A nanobody against a Bacillales thioredoxin

The chemical problem on this surface of Bacillales thioredoxin was one of mixed character. Greasy side chains lay among amides and charged groups, so a binder had to cover the former without stranding the latter, deprived of water and of hydrogen-bond partners.

The target sequence was: MAIVHVTDQTFETEVEKQEGTVLVDFWATWCGPCKMLSPVLDDFESEFGDQLKVAKINVDDNLQTTGNFAVMGVPTLILFQDGVAIDQVSGYRSKDQIKAWIDSQTK

The starting nanobody was: QVQLVESGGGLVQPGRSLRLSCAASGYDFRRYILAWYRQAPGKQRELVASISRSGETNYADSVKGRFTISRDNGKNTVYLQMNSLKPEDTAVYYCNVIANPYWGQGTQVTVSS

Computed backbone of the complex, before any changes:
């Protein structure tokens, strides 16, 4: 439906206990490329949100999850399948690049 | 639960190489992002390298260009090739799947001048 904003307290429920595909964006307010990626993810979710869930987590406010998933820079997109982190990419991506990447990991 | 067995550590001179191996039982490594961590005496465990299911790698800045993580899904094994070793690399090295709270014994790497 809409992009879910998750925290250290909600990450398990919203991502790790979800069946299917969840795309998670690790971002920060000081990150220029993150600001460029935000509207791309809005557009991506509007088109593909019935096929997968999109979540966002602020790395400065959520150090436990950021550390647990070894996020070393922002933006980082991590792809979850049935609660398991299966792939990740760093840096800005276009909507088409994100879709192609997800398809290559899930189809 | 995953059982993780690290091996390949030892005492080496600066500038030399070691190759670490990690075998798992109970879990299929093919499904996971895998990582190597290290912990020096008195310090927190830190991420060294990770490798995703598709083979994408990430490295801590302190090891970039010197260390190479790889996986052999057929053998359910992850490796860390460590070249140009420095005294600062002295630590116990651990492998794990990302976000798993259970750790193996690790393997000691000592780089002594």
């Amino acid at each position: 439906m809409a992009i879910v904003h998750v925290t250290d307290q909600t990450f398990e429920t919203e991502v790790e206990k979800q069946e299917g595909t969840v795309l998670v964006d690790f971002w920060a307010t000081w990150c220029g490329p993150c600001k460029m990626l935000s509207p791309v993810l809005d557009d991506f979710e509007s088109e593909f949100g019935d096929q997968l869930k999109v979540a966002k987590i602020n790395v400065d406010d959520n150090l436990q999850t950021t550390g647990n998933f070894a996020v070393m820079g922002v933006p980082t997109l991590i792809l979850f399948q049935d609660g398991v982190a299966i792939d990740q990419v760093s840096g800005y991506r276009s909507k088409d690049q994100i879709k192609a990447w997800i398809d290559s990991q899930t189809k | 639960q995953v059982q993780l067995v690290e091996s390949g550590g030892g005492l080496v001179q600066p500038g030399r190489s070691l190759r670490l191996s990690c075998a798992a039982s109970g879990y299929d490594f093919r499904r996971y992002i895998l990582a190597w961590y290290r912990q020096a005496p008195g310090k927190q465990r830190e991420l060294v390298a990770s490798i995703s299911r598709s083979g994408e790698t990430n490295y801590a800045d302190s090891v970039k260009g010197r260390f190479t993580i790889s996986r052999d899904n057929g053998k359910n094994t992850v490796y860390l090739q460590m070249n140009s070793l420095k005294p600062e690399d002295t630590a116990v090295y651990y492998c794990n799947v990302i976000a798993n709270p259970y750790w193996g014994q690790g393997t000691q790497v000592t780089v002594s001048s």

Every structure and outcome here was a computed prediction, and none was tested at the bench. Residues were numbered sequentially along each chain, without an antibody numbering scheme, and all substitutions were in the nanobody. Each mutant was built on, and compared with, the best so far, called the working design.

1. With E56L/Y59V, the nanobody was predicted to bind less avidly than the starting design. These CDR2 substitutions traded an acid and an aromatic ring for aliphatic side chains. Neither parent nor mutant could be placed reliably on the target, so contacts offered no explanation.

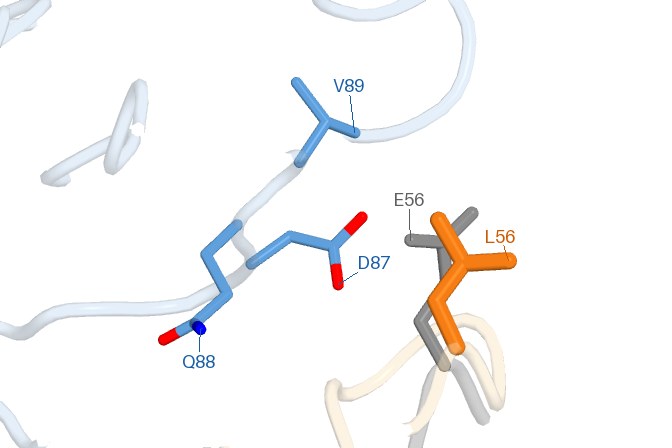
E56L near target D87, Q88 and V89, with the old side chain gray, the new one orange and target residues blue. Only one of the repeated predictions is pictured each time, with dashes for its possible hydrogen bonds; a bond that most other predictions lack is treated as absent in the text.

2. Y32F/S54W/E56M/Y59W was expected to weaken the complex. It made CDR1 and CDR2 greasier and added two bulky indoles, but the binding geometry remained uncertain, and the starting design stayed.

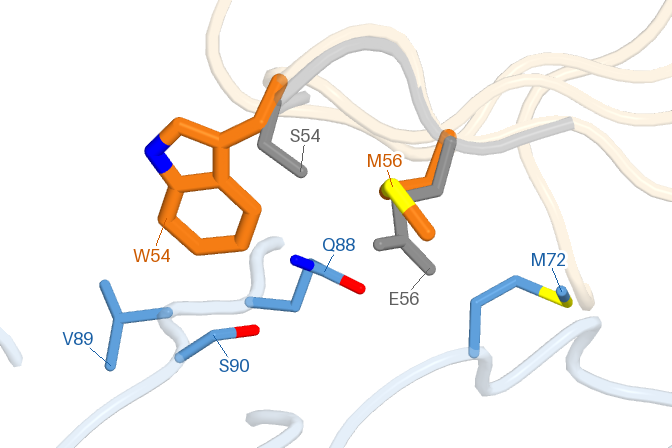
S54W and E56M near target M72, Q88, V89 and S90, with the old binder laid onto the new pose.

3. Here was the modelled effect of Y32E/I33E/S54A/N58K: it lowered affinity. Two acids entered CDR1, while CDR2 lost a hydroxyl and gained a lysine. Again there was no dependable pose to interpret.

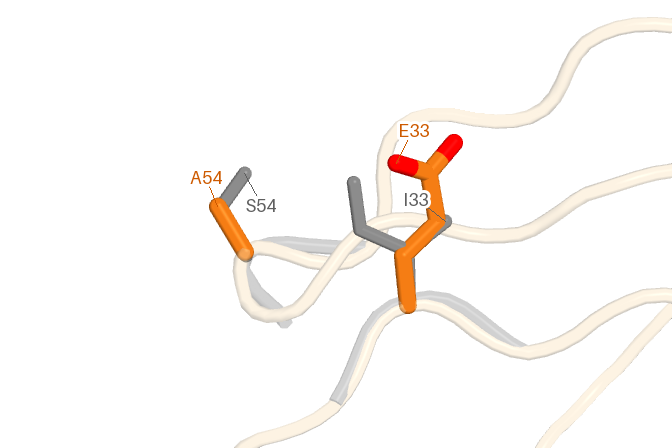
I33E and S54A, with the old binder laid onto the new pose and no target residue close enough to draw.

4. By the model's reckoning, I33L/S50G was a weaker binder than the working design. It moved a side-chain branch in CDR1 and removed a hydroxyl in CDR2. Docking stayed unresolved, and the pair was dropped.

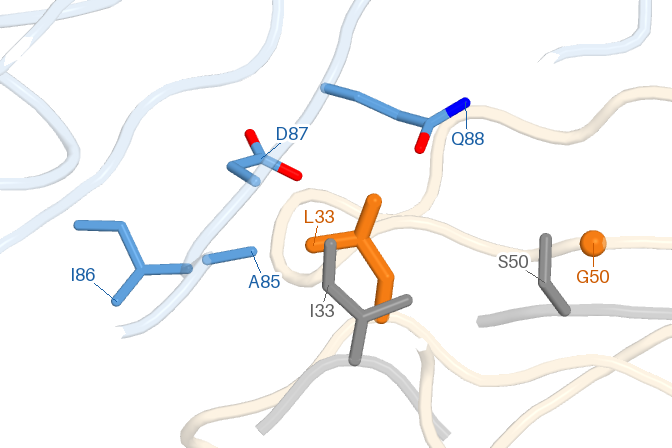
I33L and S50G near target A85, I86, D87 and Q88.

5. Against the working design, S52G/N58M was predicted to make a far better binder. A well-defined pose emerged, with M58 in CDR2 lying against target T76, Q88, V89 and S90, while G52 grazed target I86 and D87. Flexible, nonpolar methionine plausibly fitted this strand surface, and glycine may have allowed a close approach, though their contributions could not be separated. This became the working design.

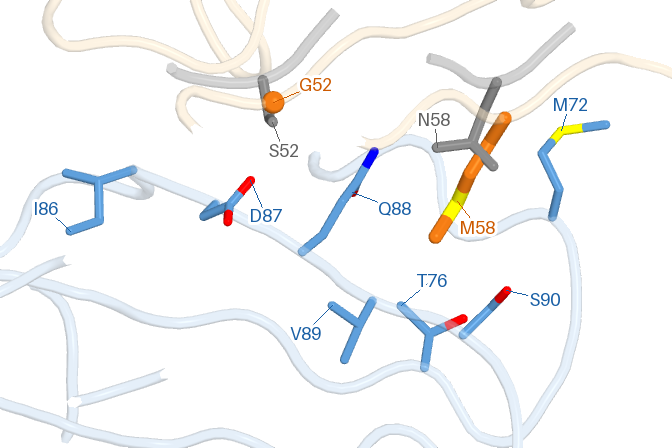
N58M and S52G near target M72, T76, I86, D87, Q88, V89 and S90.

6. Our calculations indicated that R31F/I33K/S50N strongly disfavored complex formation. R31 had skimmed target V84 to I86, I33 had rested on target A85 to Q88, and S50 had hydrogen-bonded to target Q88. The mutant had no reliable pose. Burying lysine's charge or disturbing the serine's bond could each have contributed.

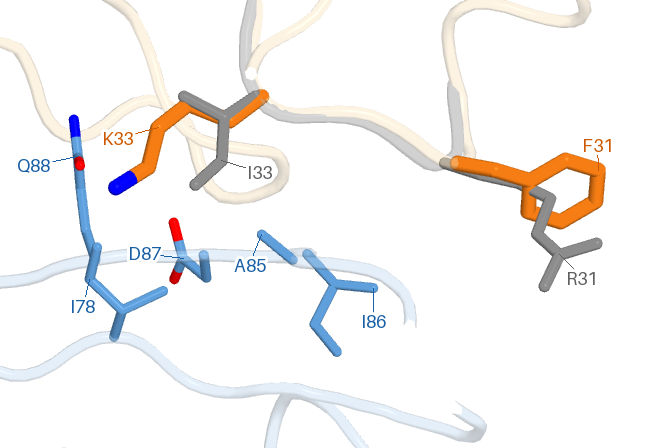
I33K and R31F near target I78 and A85 to Q88, with the mutant laid onto the earlier pose.

7. With I33V/S54Y/I98V, the nanobody was predicted to bind far less avidly, and its placement became uncertain. Both isoleucines were shortened: I33 on the target strand, and I98, in CDR3, against target F69. S54 had hydrogen-bonded to target D87 through backbone and side chain, a close arrangement that tyrosine might not fit.

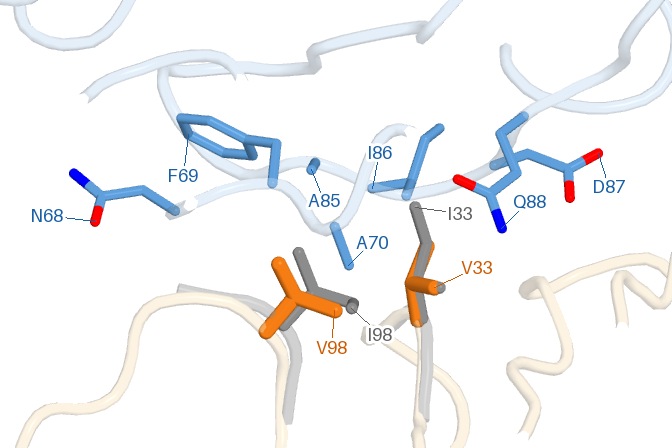
I33V and I98V near target N68 to A70 and A85 to Q88, with the mutant laid onto the earlier pose.

8. I33F/G52T was expected to weaken the complex greatly. Both substitutions added bulk where the nanobody already met target I86 and D87. No clear pose survived, which suggested crowding at either position or both.

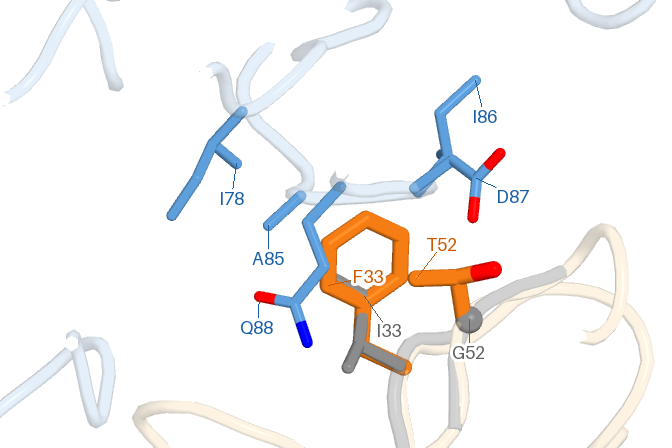
I33F and G52T near target I78 and A85 to Q88, with the mutant laid onto the earlier pose.

9. The computed effect of E56N/I98F was to lower affinity. E56 had touched target V89 and formed a salt bridge with target R93; N56 instead hydrogen-bonded to the backbone of target Q88. F98 kept the contact with target F69 and reached A70 and Q88, while the nanobody's R53 met target Q105. These new contacts evidently did not repay the lost charge pairing or some cost of fitting the ring, and the mutant was set aside.

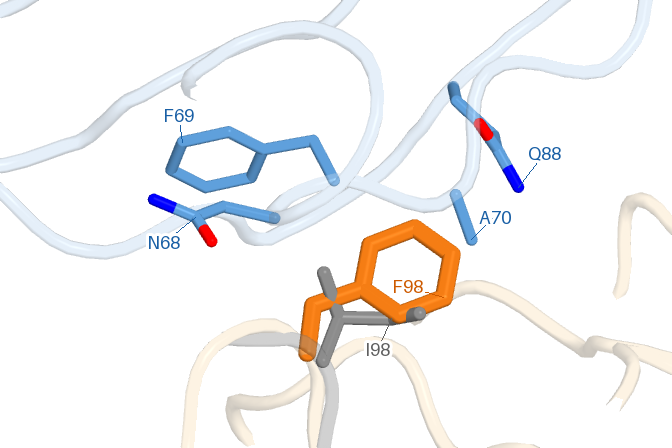
I98F near target N68, F69, A70 and Q88.

10. By the model's reckoning, Y32W/S50A/S54I was a much weaker binder, with no settled pose. Y32 had leaned on target V84, and tryptophan enlarged that ring. The other substitutions removed the hydroxyls that bonded to target Q88 and D87, perhaps leaving those groups unsatisfied.

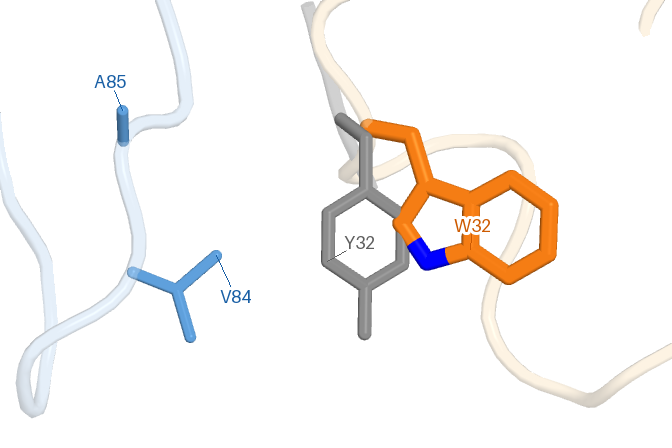
Y32W near target V84 and A85, with the mutant laid onto the earlier pose.

11. Y32T/S54N was predicted to leave the nanobody a far poorer binder, and it could not be docked with confidence. Threonine may have been too short to cover target V84, while asparagine, though polar, may have missed serine's geometry at target D87.

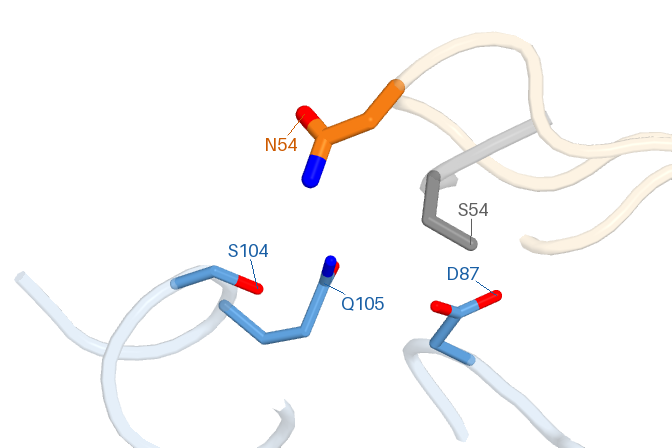
S54N near target D87, S104 and Q105.

12. Our calculations indicated that G55L/E56L/Y59V favored complex formation. L56 gave up the salt bridge to target R93 and only brushed Q88 and V89. V59 newly grazed target M72, and L55, like the glycine, made no lasting contact. The nanobody's S54 gained a backbone hydrogen bond to target Q105, while M58 slipped off target V89 and S90. Contacts did not readily explain the gain. Two of these substitutions had fared worse in mutant 1, so context apparently mattered. All three were carried forward.

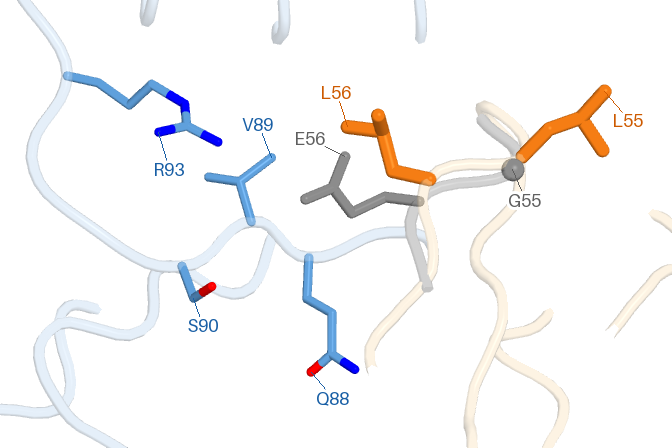
E56L and G55L near target Q88, V89, S90 and R93.

13. With F29L/I98V/A99G/N100T, the nanobody was predicted to bind more avidly. V98 touched target A70 as well as F69. G99 lost alanine's packing against target N68 and F69 but kept the backbone-to-backbone hydrogen bond with N68. Positions 29 and 100 had no persistent contact before or after. M58 settled against target T76 and S90, and S54 released target Q105. Smaller side chains may have let CDR3 seat better, though none was tested alone. This became the working design.

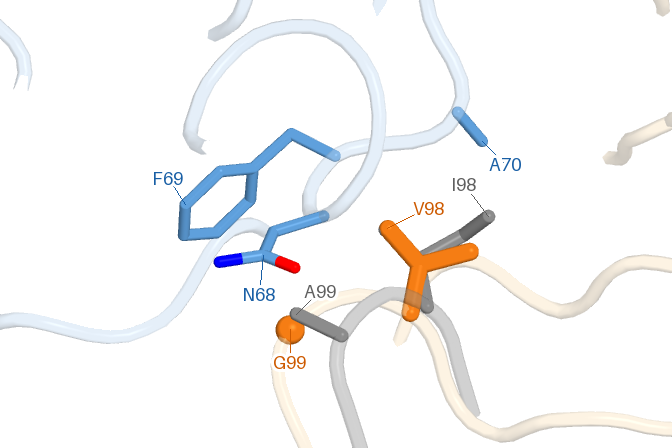
I98V and A99G near target N68, F69 and A70.

14. G52D/G99W was expected to weaken the complex severely, and the pose became unreliable. G52 had lain beside target D87, so aspartate risked both crowding and charge repulsion. Tryptophan may have obstructed the backbone pairing of G99 with target N68.

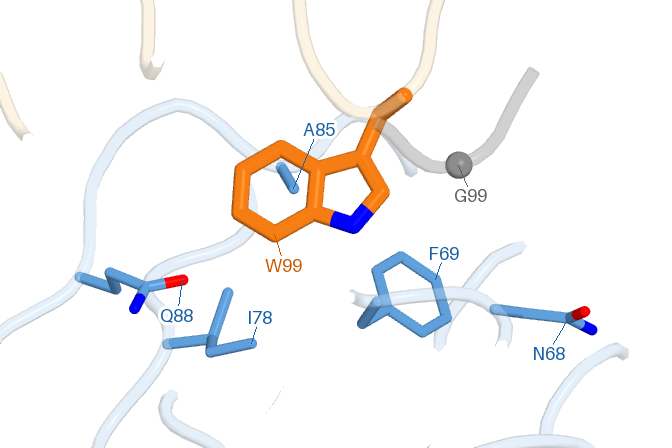
G99W near target N68, F69, I78, A85 and Q88.

15. In the model, R31Q/R53F/G99K sharply lowered affinity and left the docking undefined. R31 had packed against target V84. R53 had lain on target I86 and hydrogen-bonded to I86, D87 and Q105. Phenylalanine could not reproduce arginine's side-chain bonding, and lysine may have crowded the approach to target N68.

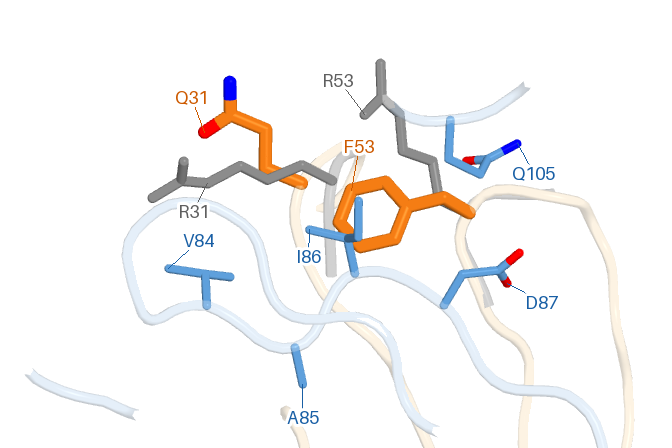
R53F and R31Q near target V84 to D87 and Q105, with the mutant laid onto the earlier pose.

16. By the model's reckoning, R31Y/I33F/S54R/G99H was a far weaker binder, without a trustworthy pose. Rings replaced the residues facing target V84, the A85 to Q88 stretch and N68. Arginine might have paired with target D87, but was possibly too long for serine's place.

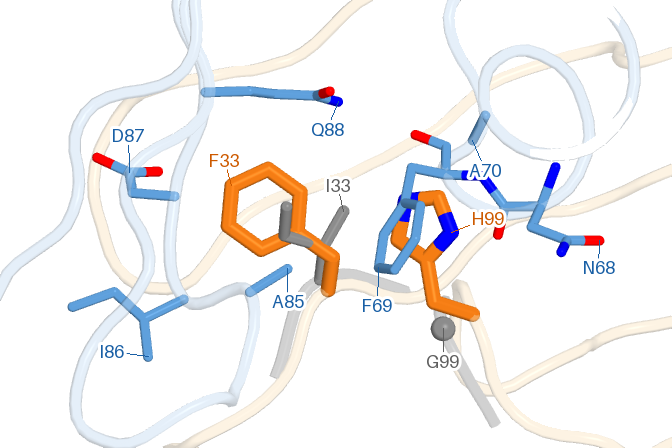
I33F and G99H near target N68 to A70 and A85 to Q88, with the mutant laid onto the earlier pose.

The best design overall was mutant 13, which combined F29L/S52G/G55L/E56L/N58M/Y59V/I98V/A99G/N100T. It had a confidently modelled interface and was predicted to bind far better than the start.

Its sequence was: QVQLVESGGGLVQPGRSLRLSCAASGYDLRRYILAWYRQAPGKQRELVASIGRSLLTMVADSVKGRFTISRDNGKNTVYLQMNSLKPEDTAVYYCNVVGTPYWGQGTQVTVSS

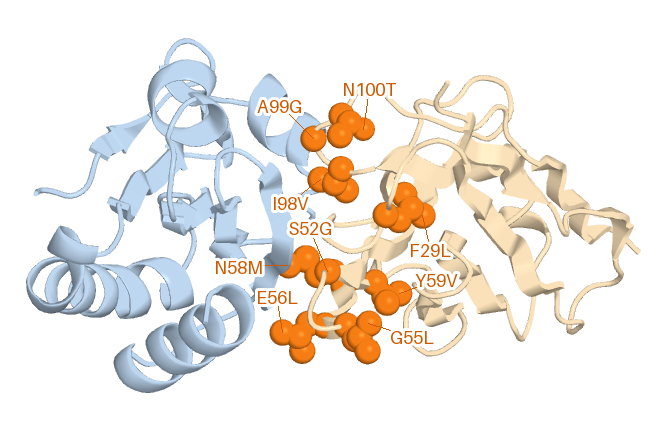
The final complex, with the target pale blue, the nanobody pale orange and side chains differing from the start as orange spheres.

What the predictions favored was a close fit along the target strand from V84 to S90. The nanobody's R31 and Y32 covered target V84, I33 spanned A85 to Q88, and L56 met V89. A flexible hydrophobe, M58, reached target M72, T76 and Q88 to S90. Small hydroxyls at 50 and 54 satisfied target Q88 and D87, while R53 paired its backbone with target I86 and bonded to D87 and Q105. Alongside, framework L47 covered target A70 and M72, compact V98 met F69 and A70, and G99 paired with the backbone of N68.

The predictions argued against bulk at nanobody positions 52 and 99, charge or rings at 33, and replacing S50, R53 or S54, whereas the salt bridge to target R93 was dispensable. Since every mutant carried several substitutions, these preferences remained inferences from combinations.